Interviewer: The target is a DUF2795 domain-containing protein from Amycolatopsis.

Target sequence: MNDHAVGWRIEAFRESDELVEWYSDLPPGTSHHVLERVLGVDDMSMPEGYPVTAEQVRAVLDYFDVPEGAAGPLDDARFAYFVAAFADTRTTKPASGPSSGGQTPP

Starting minibinder: SEQVAEAKRILHRAELSYEEQADSLSPEDRAEAEAYVAEMARLLERLIRILKRRPPSPATEALVERIRELHFQVQEVFAGLPLFRAFRAANQ

Computed backbone of the complex, before any changes:
Amino acid sequence: MNDHAVGWRIEAFRESDELVEWYSDLPPGTSHHVLERVLGVDDMSMPEGYPVTAEQVRAVLDYFDVPEGAAGPLDDARFAYFVAAFADTRTTKPASGPSSGGQTPP
Amino acid sequence: SEQVAEAKRILHRAELSYEEQADSLSPEDRAEAEAYVAEMARLLERLIRILKRRPPSPATEALVERIRELHFQVQEVFAGLPLFRAFRAANQ
Repeated sequence: MNDHAVGWRIEAFRESDELVEWYSDLPPGTSHHVLERVLGVDDMSMPEGYPVTAEQVRAVLDYFDVPEGAAGPLDDARFAYFVAAFADTRTTKPASGPSSGGQTPP
Repeated sequence: SEQVAEAKRILHRAELSYEEQADSLSPEDRAEAEAYVAEMARLLERLIRILKRRPPSPATEALVERIRELHFQVQEVFAGLPLFRAFRAANQ
């Protein structure tokens, strides 16, 4: 079994086609217990995409001091938001602190 | 349909993870992850075809659950994540 970190990310899916418009990785080592507190939800121990509101996304961005531009636009009419677990093996690098996460899919 | 929307999002999430991780995988692991994602896509197409003709049912919900399980198998190829393994155990 690999000892890789579980990562968390904010996802913004387009309501029109269910494809991701943007996503932003939260700092490595982010605990689901912290996310439960910040989001006000009871249980995020399962590796799911948890639906969240734009206001909850804002709270997460503020809590982690996510840089301006690391996340995309917030528009509840166009996007459905999720905070989702993933296997985060690509962002683990020596020497780097929390990195930007505001990635647009290819 | 909400089942189709959920299944599409699960598949897209798996595709994103694969695109991010592919360069760090062995050829064998890459092929395994690709096979899981391809099966998810086949099940999604089957789900869409069924729901064109019939309302949501326990059988269509089972298809969504199989797609979700395949997504966890993709994640396990990337890393042995305790959260994903605990989820699978609780759902068997």

Designer: All structures and binding effects here are computed, and would need experiments to confirm them.

Interviewer: The first round changes the binder with Arg13Asp + Phe84Trp + Asn91Met. What happens?

Designer: Predicted affinity decreases sharply, and no reliable bound arrangement emerges. Arg13 in helix 1 originally forms a salt bridge with target Glu11, which aspartate would probably repel. In helix 4, Phe84 starts against target Pro47 and Asn91 has no regular partner. Their swaps may contribute too.

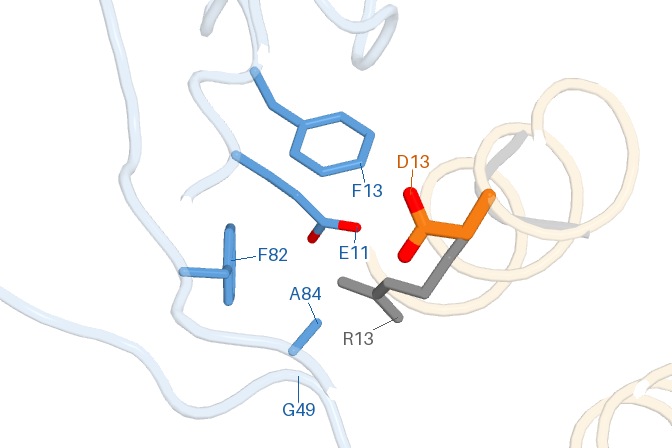
Arg13Asp overlaid on the earlier pose, with the old side chain gray, the new one orange, and target residues including Glu11 and Ala84 blue. In every panel, a dashed line is a polar contact in that particular model; the description keeps to bonds found in a majority of the models.

Interviewer: What about Phe72Val, in helix 3?

Designer: Computed binding goes down steeply, leaving the binder's placement uncertain. The phenylalanine ring rests on target Pro47, and valine is probably too short to replace it.

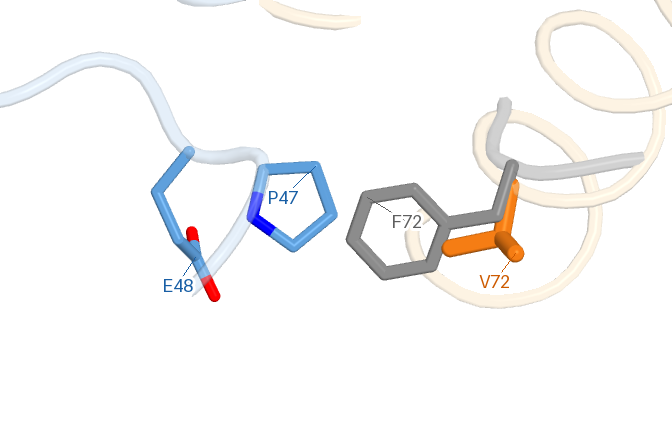
Phe72Val on the earlier pose, with target Pro47 and Glu48.

Interviewer: And Arg9Met + Glu20Val + Gln21Arg, in helix 1?

Designer: That is computed to be very unfavorable, with no dependable complex. The swaps remove the groups behind several polar links: binder Arg9 to target Glu18, binder Glu20 to target Arg9 and Tyr23, and binder Gln21 to the backbone of target Ala87.

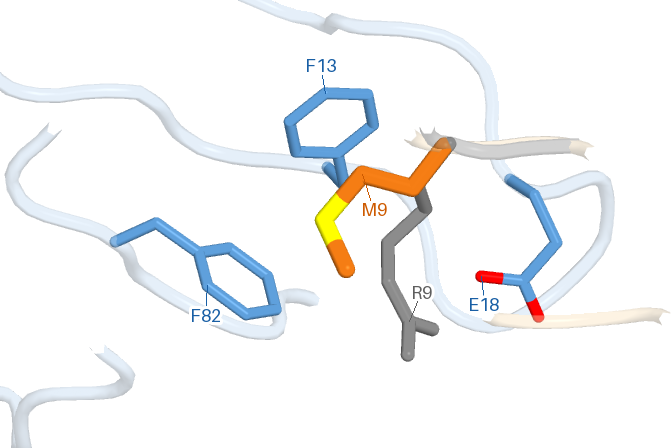
Arg9Met on the earlier pose, with target Phe13, Glu18 and Phe82.

Interviewer: What does Gln21Arg do alone?

Designer: Predicted affinity is about unchanged, so the starting design stays. The backbone hydrogen bond gives way to glancing contact with target Ala87 and Thr89. That bond looks dispensable, pointing to the other swaps for the previous loss.

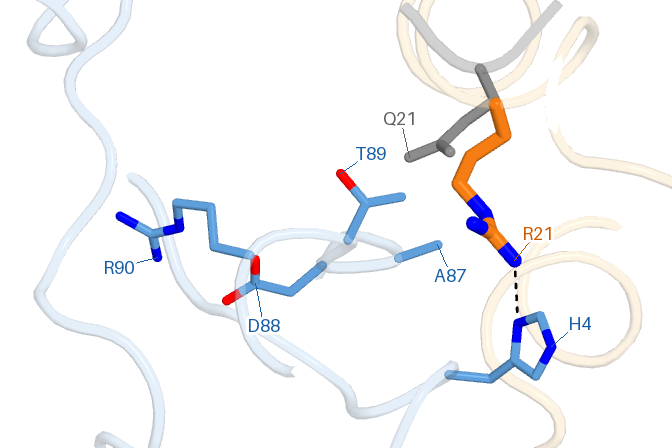
Gln21Arg with target Ala87, Asp88 and Thr89.

Interviewer: How does Ala5Lys fare?

Designer: Predicted affinity increases, making this the best design so far. Near the start of helix 1, lysine keeps alanine's contact with target Glu18 and adds a salt bridge to target Glu15. A long, positive side chain seems to suit this acidic loop, although binder Arg9 loses its bridge there.

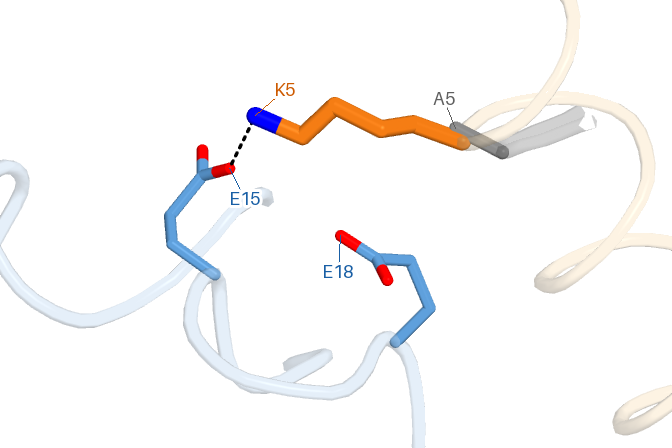
Ala5Lys with target Glu15 and Glu18.

Interviewer: Building on Lys5, what about Arg13Trp + Leu16Ile + Glu20Phe?

Designer: The modelled interface deteriorates severely, with no trustworthy placement. Aromatic rings cannot replace the salt bridges to target Glu11 and Arg9, which is a likely cause. The effect of reshaping Leu16, which lies against target Val20, cannot be separated out.

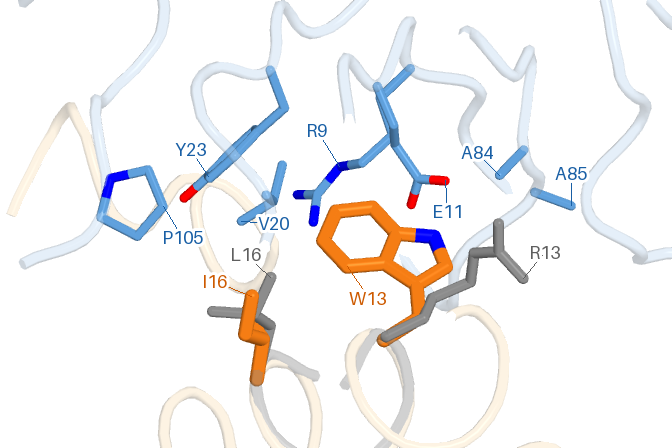
Arg13Trp + Leu16Ile on the earlier pose, with target Glu11, Val20 and Tyr23.

Interviewer: And Lys5His + Lys8Arg + Phe72Tyr?

Designer: Computed binding goes down. His5 trades the bridge to target Glu15 for a hydrogen bond to target Glu18, which Arg8 also pairs with. Tyr72 spreads across target Met46, Pro47 and Glu48. Meanwhile, binder His12 loses its hold on target Val20, so the losses may outweigh the new contacts.

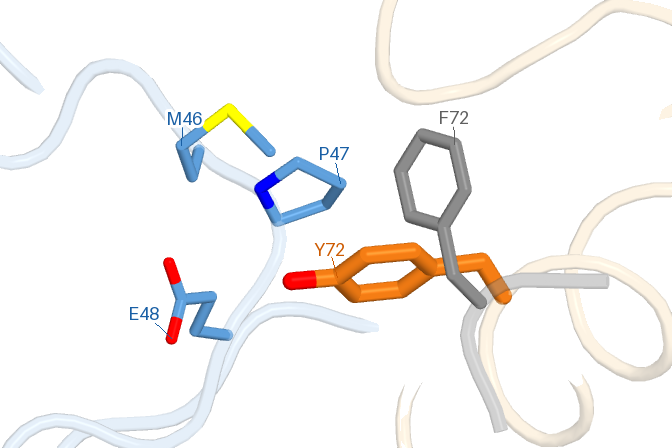
Phe72Tyr with target Met46, Pro47 and Glu48.

Interviewer: What comes of Lys8Met + Arg13Lys + Phe84Glu?

Designer: Predicted affinity decreases greatly. Met8 still touches target Glu18, position 84 has no stable partner before or after, and Lys13 bridges target Glu11 and Glu48. Yet the binder shifts, and its Glu20 loses the bridge to target Arg9. Keeping the charge at position 13 does not protect this combination.

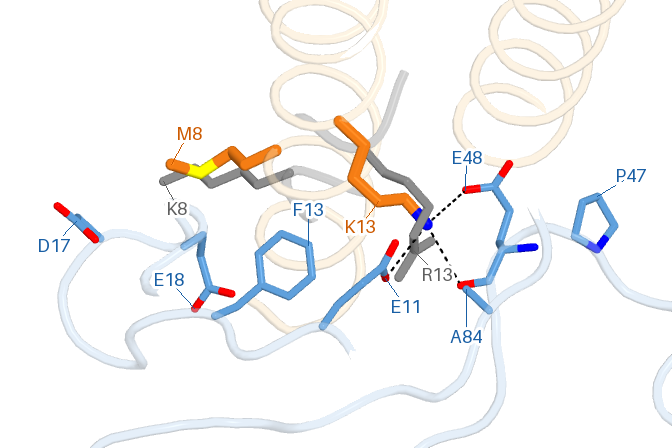
Arg13Lys + Lys8Met with target Glu11, Glu18 and Glu48.

Interviewer: How about Phe87Tyr, in helix 4?

Designer: Computed binding holds level, and the swap is not kept. The ring moves from target Ser45 and Met46 to target Val6, Pro47 and His32, hydrogen bonding to the histidine without evident benefit.

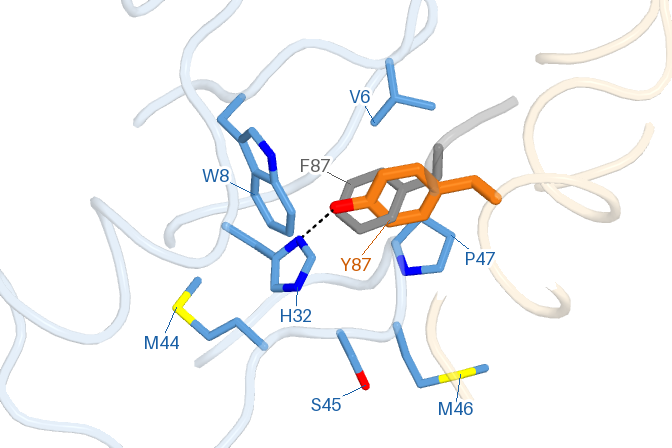
Phe87Tyr with target Val6, His32, Met46 and Pro47.

Interviewer: And Arg9Val + Arg13Met + Gln21Ser?

Designer: This round is computed to be strongly unfavorable, and no convincing complex forms. Binder Arg9 normally lies across target Phe13, Glu18 and Phe82, while Gln21 hydrogen bonds to target Ala87 and Thr89. Shortening both while removing the charge facing target Glu11 probably costs too much.

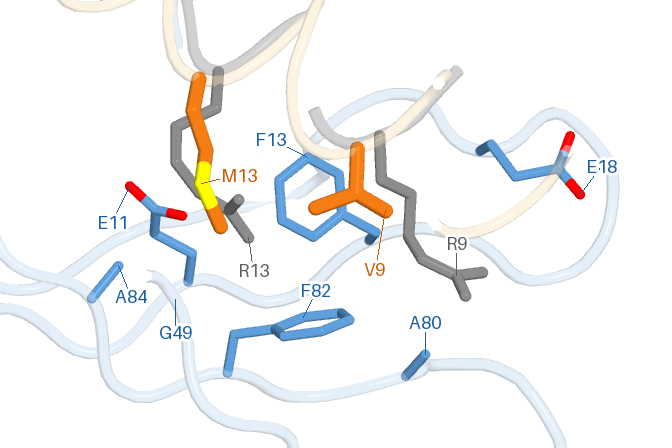
Arg13Met + Arg9Val with target Glu11, Phe13, Glu18 and Phe82.

Interviewer: What does Arg13Val do by itself?

Designer: The modelled interface deteriorates. Valine touches target Phe13 but gives up target Glu11 and Ala84. The binder moves, and its Glu20 bridge breaks too, suggesting that Arg13 helps hold helix 1 in register on the target's strands.

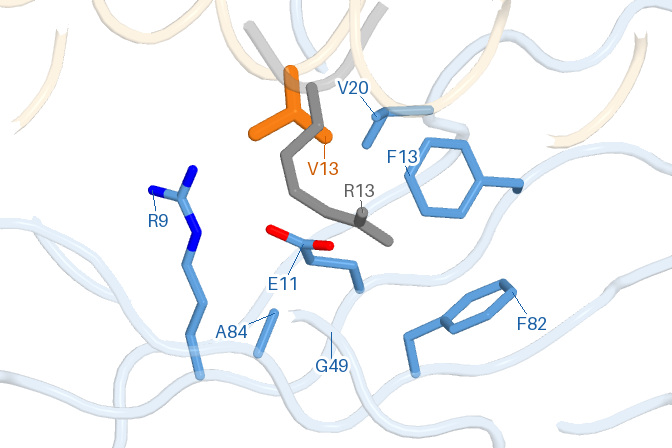
Arg13Val with target Glu11, Phe13 and Ala84.

Interviewer: What about Arg13Trp + Leu16Gln + Phe87Met?

Designer: Computed binding goes far down, with no reliable placement. Besides removing Arg13, this makes the partner of target Val20 polar and takes away the ring beside target Ser45 and Met46. Any of these could contribute.

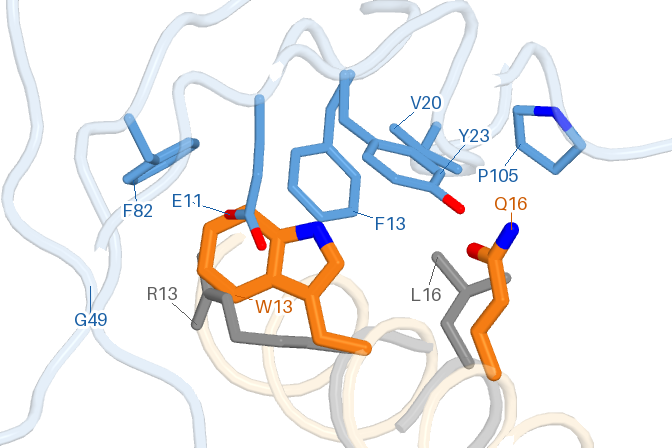
Arg13Trp + Leu16Gln on the earlier pose, with target Glu11, Val20 and Tyr23.

Interviewer: And His12Asn + Arg68Gln + Phe84Tyr?

Designer: The modelled interface improves, and all three swaps carry forward. Asn12 in helix 1 preserves histidine's hydrogen bond to the backbone of target Val20 with a smaller side chain. Gln68 in helix 3 gives up only a faint contact with target Glu48, and Tyr84 gains contact with target Met46. No single swap can be credited.

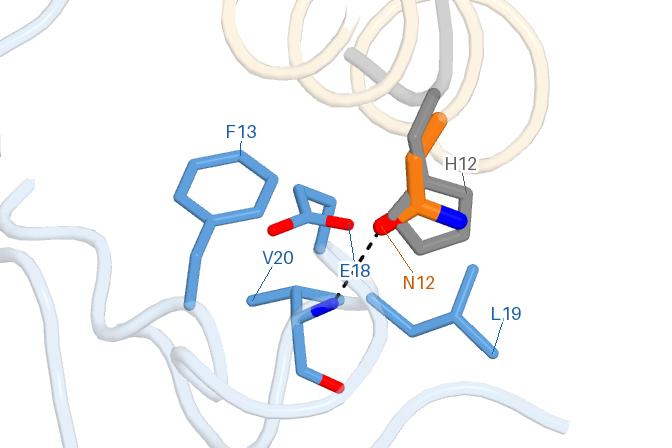
His12Asn with target Phe13, Leu19 and Val20.

Interviewer: How does Leu81Thr, in a binder loop, fare?

Designer: Predicted affinity decreases sharply. Leucine only grazes target Asn2, while threonine sits against target His4. These contacts do not explain the loss.

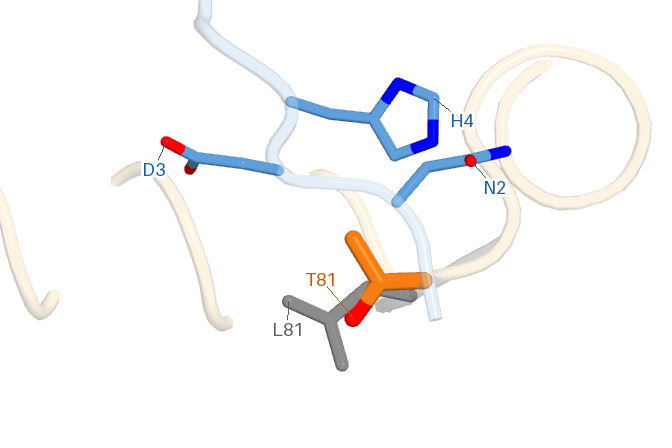
Leu81Thr with target Asn2, Asp3 and His4.

Interviewer: What about Leu16Val + Gln75Met + Phe87Asn?

Designer: Computed binding goes up, giving a new best design so far. Val16 keeps contact with target Tyr23 but leaves target Pro105. In helix 3, Met75 exchanges a backbone hydrogen bond at target Ala87 for packing against target Ala85 and Phe86. Asn87 abandons most of the ring's broad contact, just brushing target Met46. Methionine may suit that nonpolar strand, but its effect is not isolated.

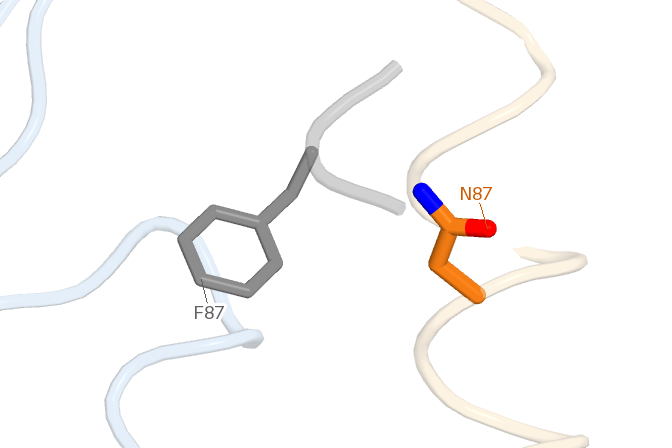
Phe87Asn, with the old binder overlaid on the new pose and no target residue near enough to draw.

Interviewer: And Val4Ile + Lys5Ala + Asn87Tyr?

Designer: Predicted affinity stays about the same, so none is kept. Position 4 remains without a steady partner. Ala5 loses the bridge to target Glu15, while binder Arg9 regains its bridge to target Glu18, and Tyr87 hydrogen bonds to target His32 and the backbone of target Met44. Gains and losses may cancel.

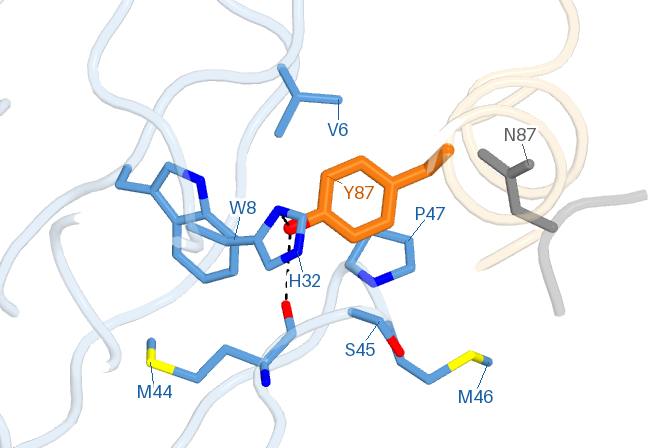
Asn87Tyr with target Val6, His32, Met44 and Met46, the old binder overlaid on the new pose.

Interviewer: What happens with Glu20Met + Ser24Leu + Asn87Met?

Designer: The modelled interface deteriorates greatly. Leu24 newly reaches target Thr89, and Met87 settles against target Val6, Met46 and Pro47. Met20 still touches target Tyr23, but loses both the hydrogen bond to it and the bridge to target Arg9. The extra packing apparently cannot replace those polar links.

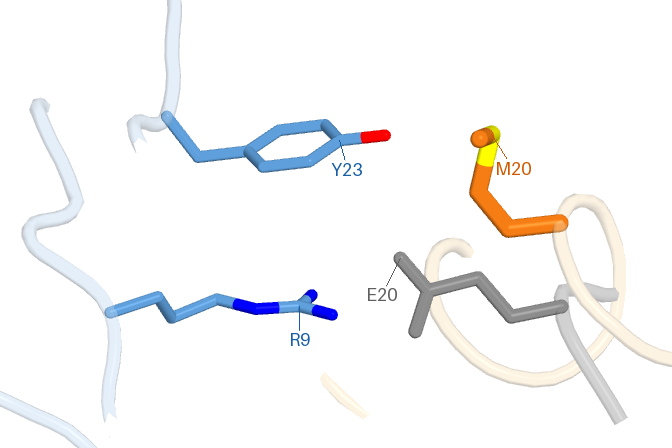
Glu20Met with target Arg9 and Tyr23.

Interviewer: And Asn12His + Gln68Tyr + Arg88Phe?

Designer: That is computed to be unfavorable. His12 keeps the backbone bond to target Val20 and adds packing there, Tyr68 only skims target Glu48 as glutamine does, and Phe88 in helix 4 meets target Met46 more fully. The contacts offer no clear reason for the decline.

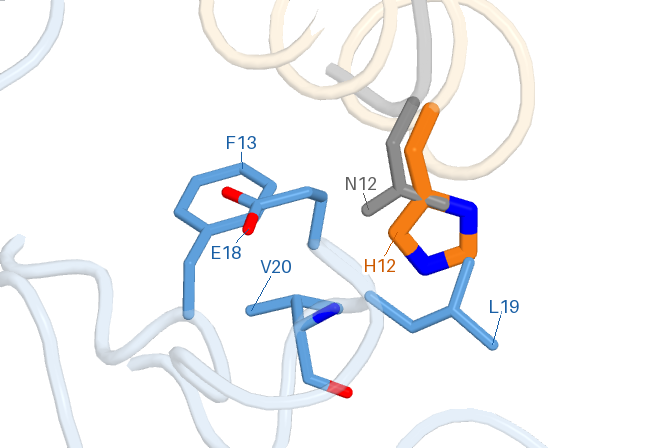
Asn12His with target Phe13, Leu19 and Val20.

Interviewer: Which design comes out best overall?

Designer: The one carrying Ala5Lys + His12Asn + Leu16Val + Arg68Gln + Gln75Met + Phe84Tyr + Phe87Asn. Its predicted affinity is far above the starting design's, and its interface is modelled with confidence.

Final sequence: SEQVKEAKRILNRAEVSYEEQADSLSPEDRAEAEAYVAEMARLLERLIRILKRRPPSPATEALVERIQELHFQVMEVFAGLPLYRANRAANQ

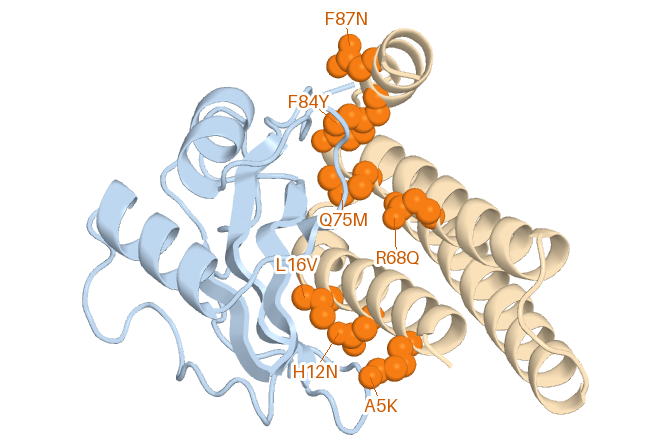
The whole final complex, with the target pale blue, the binder pale orange and side chains that differ from the start as orange spheres.

Interviewer: So what does this target want from a binder?

Designer: The predictions favor a helix 1 that matches the target's charges: Arg13 against target Glu11, Glu20 against target Arg9 and Tyr23, and Lys5 beside target Glu15. Single swaps support Arg13 and Lys5, whereas the case for Glu20 rests on combinations. Around them, binder Lys8 and Arg9 lie along target Glu18, Asn12 bonds to the backbone of target Val20, and nonpolar Val16 meets target Tyr23.

In helix 3, they favor the ring of Phe72 on target Pro47. Met75 on the target's nonpolar strand and Tyr84 of helix 4, also ending up on target Pro47, are supported only as parts of combinations. Binder positions 21 and 87 look more tolerant.

The predictions argue against replacing Arg13, making Glu20 hydrophobic, shrinking Phe72 or putting threonine at position 81. They also warn against simply adding contacts, especially when those of helix 1 are lost in exchange.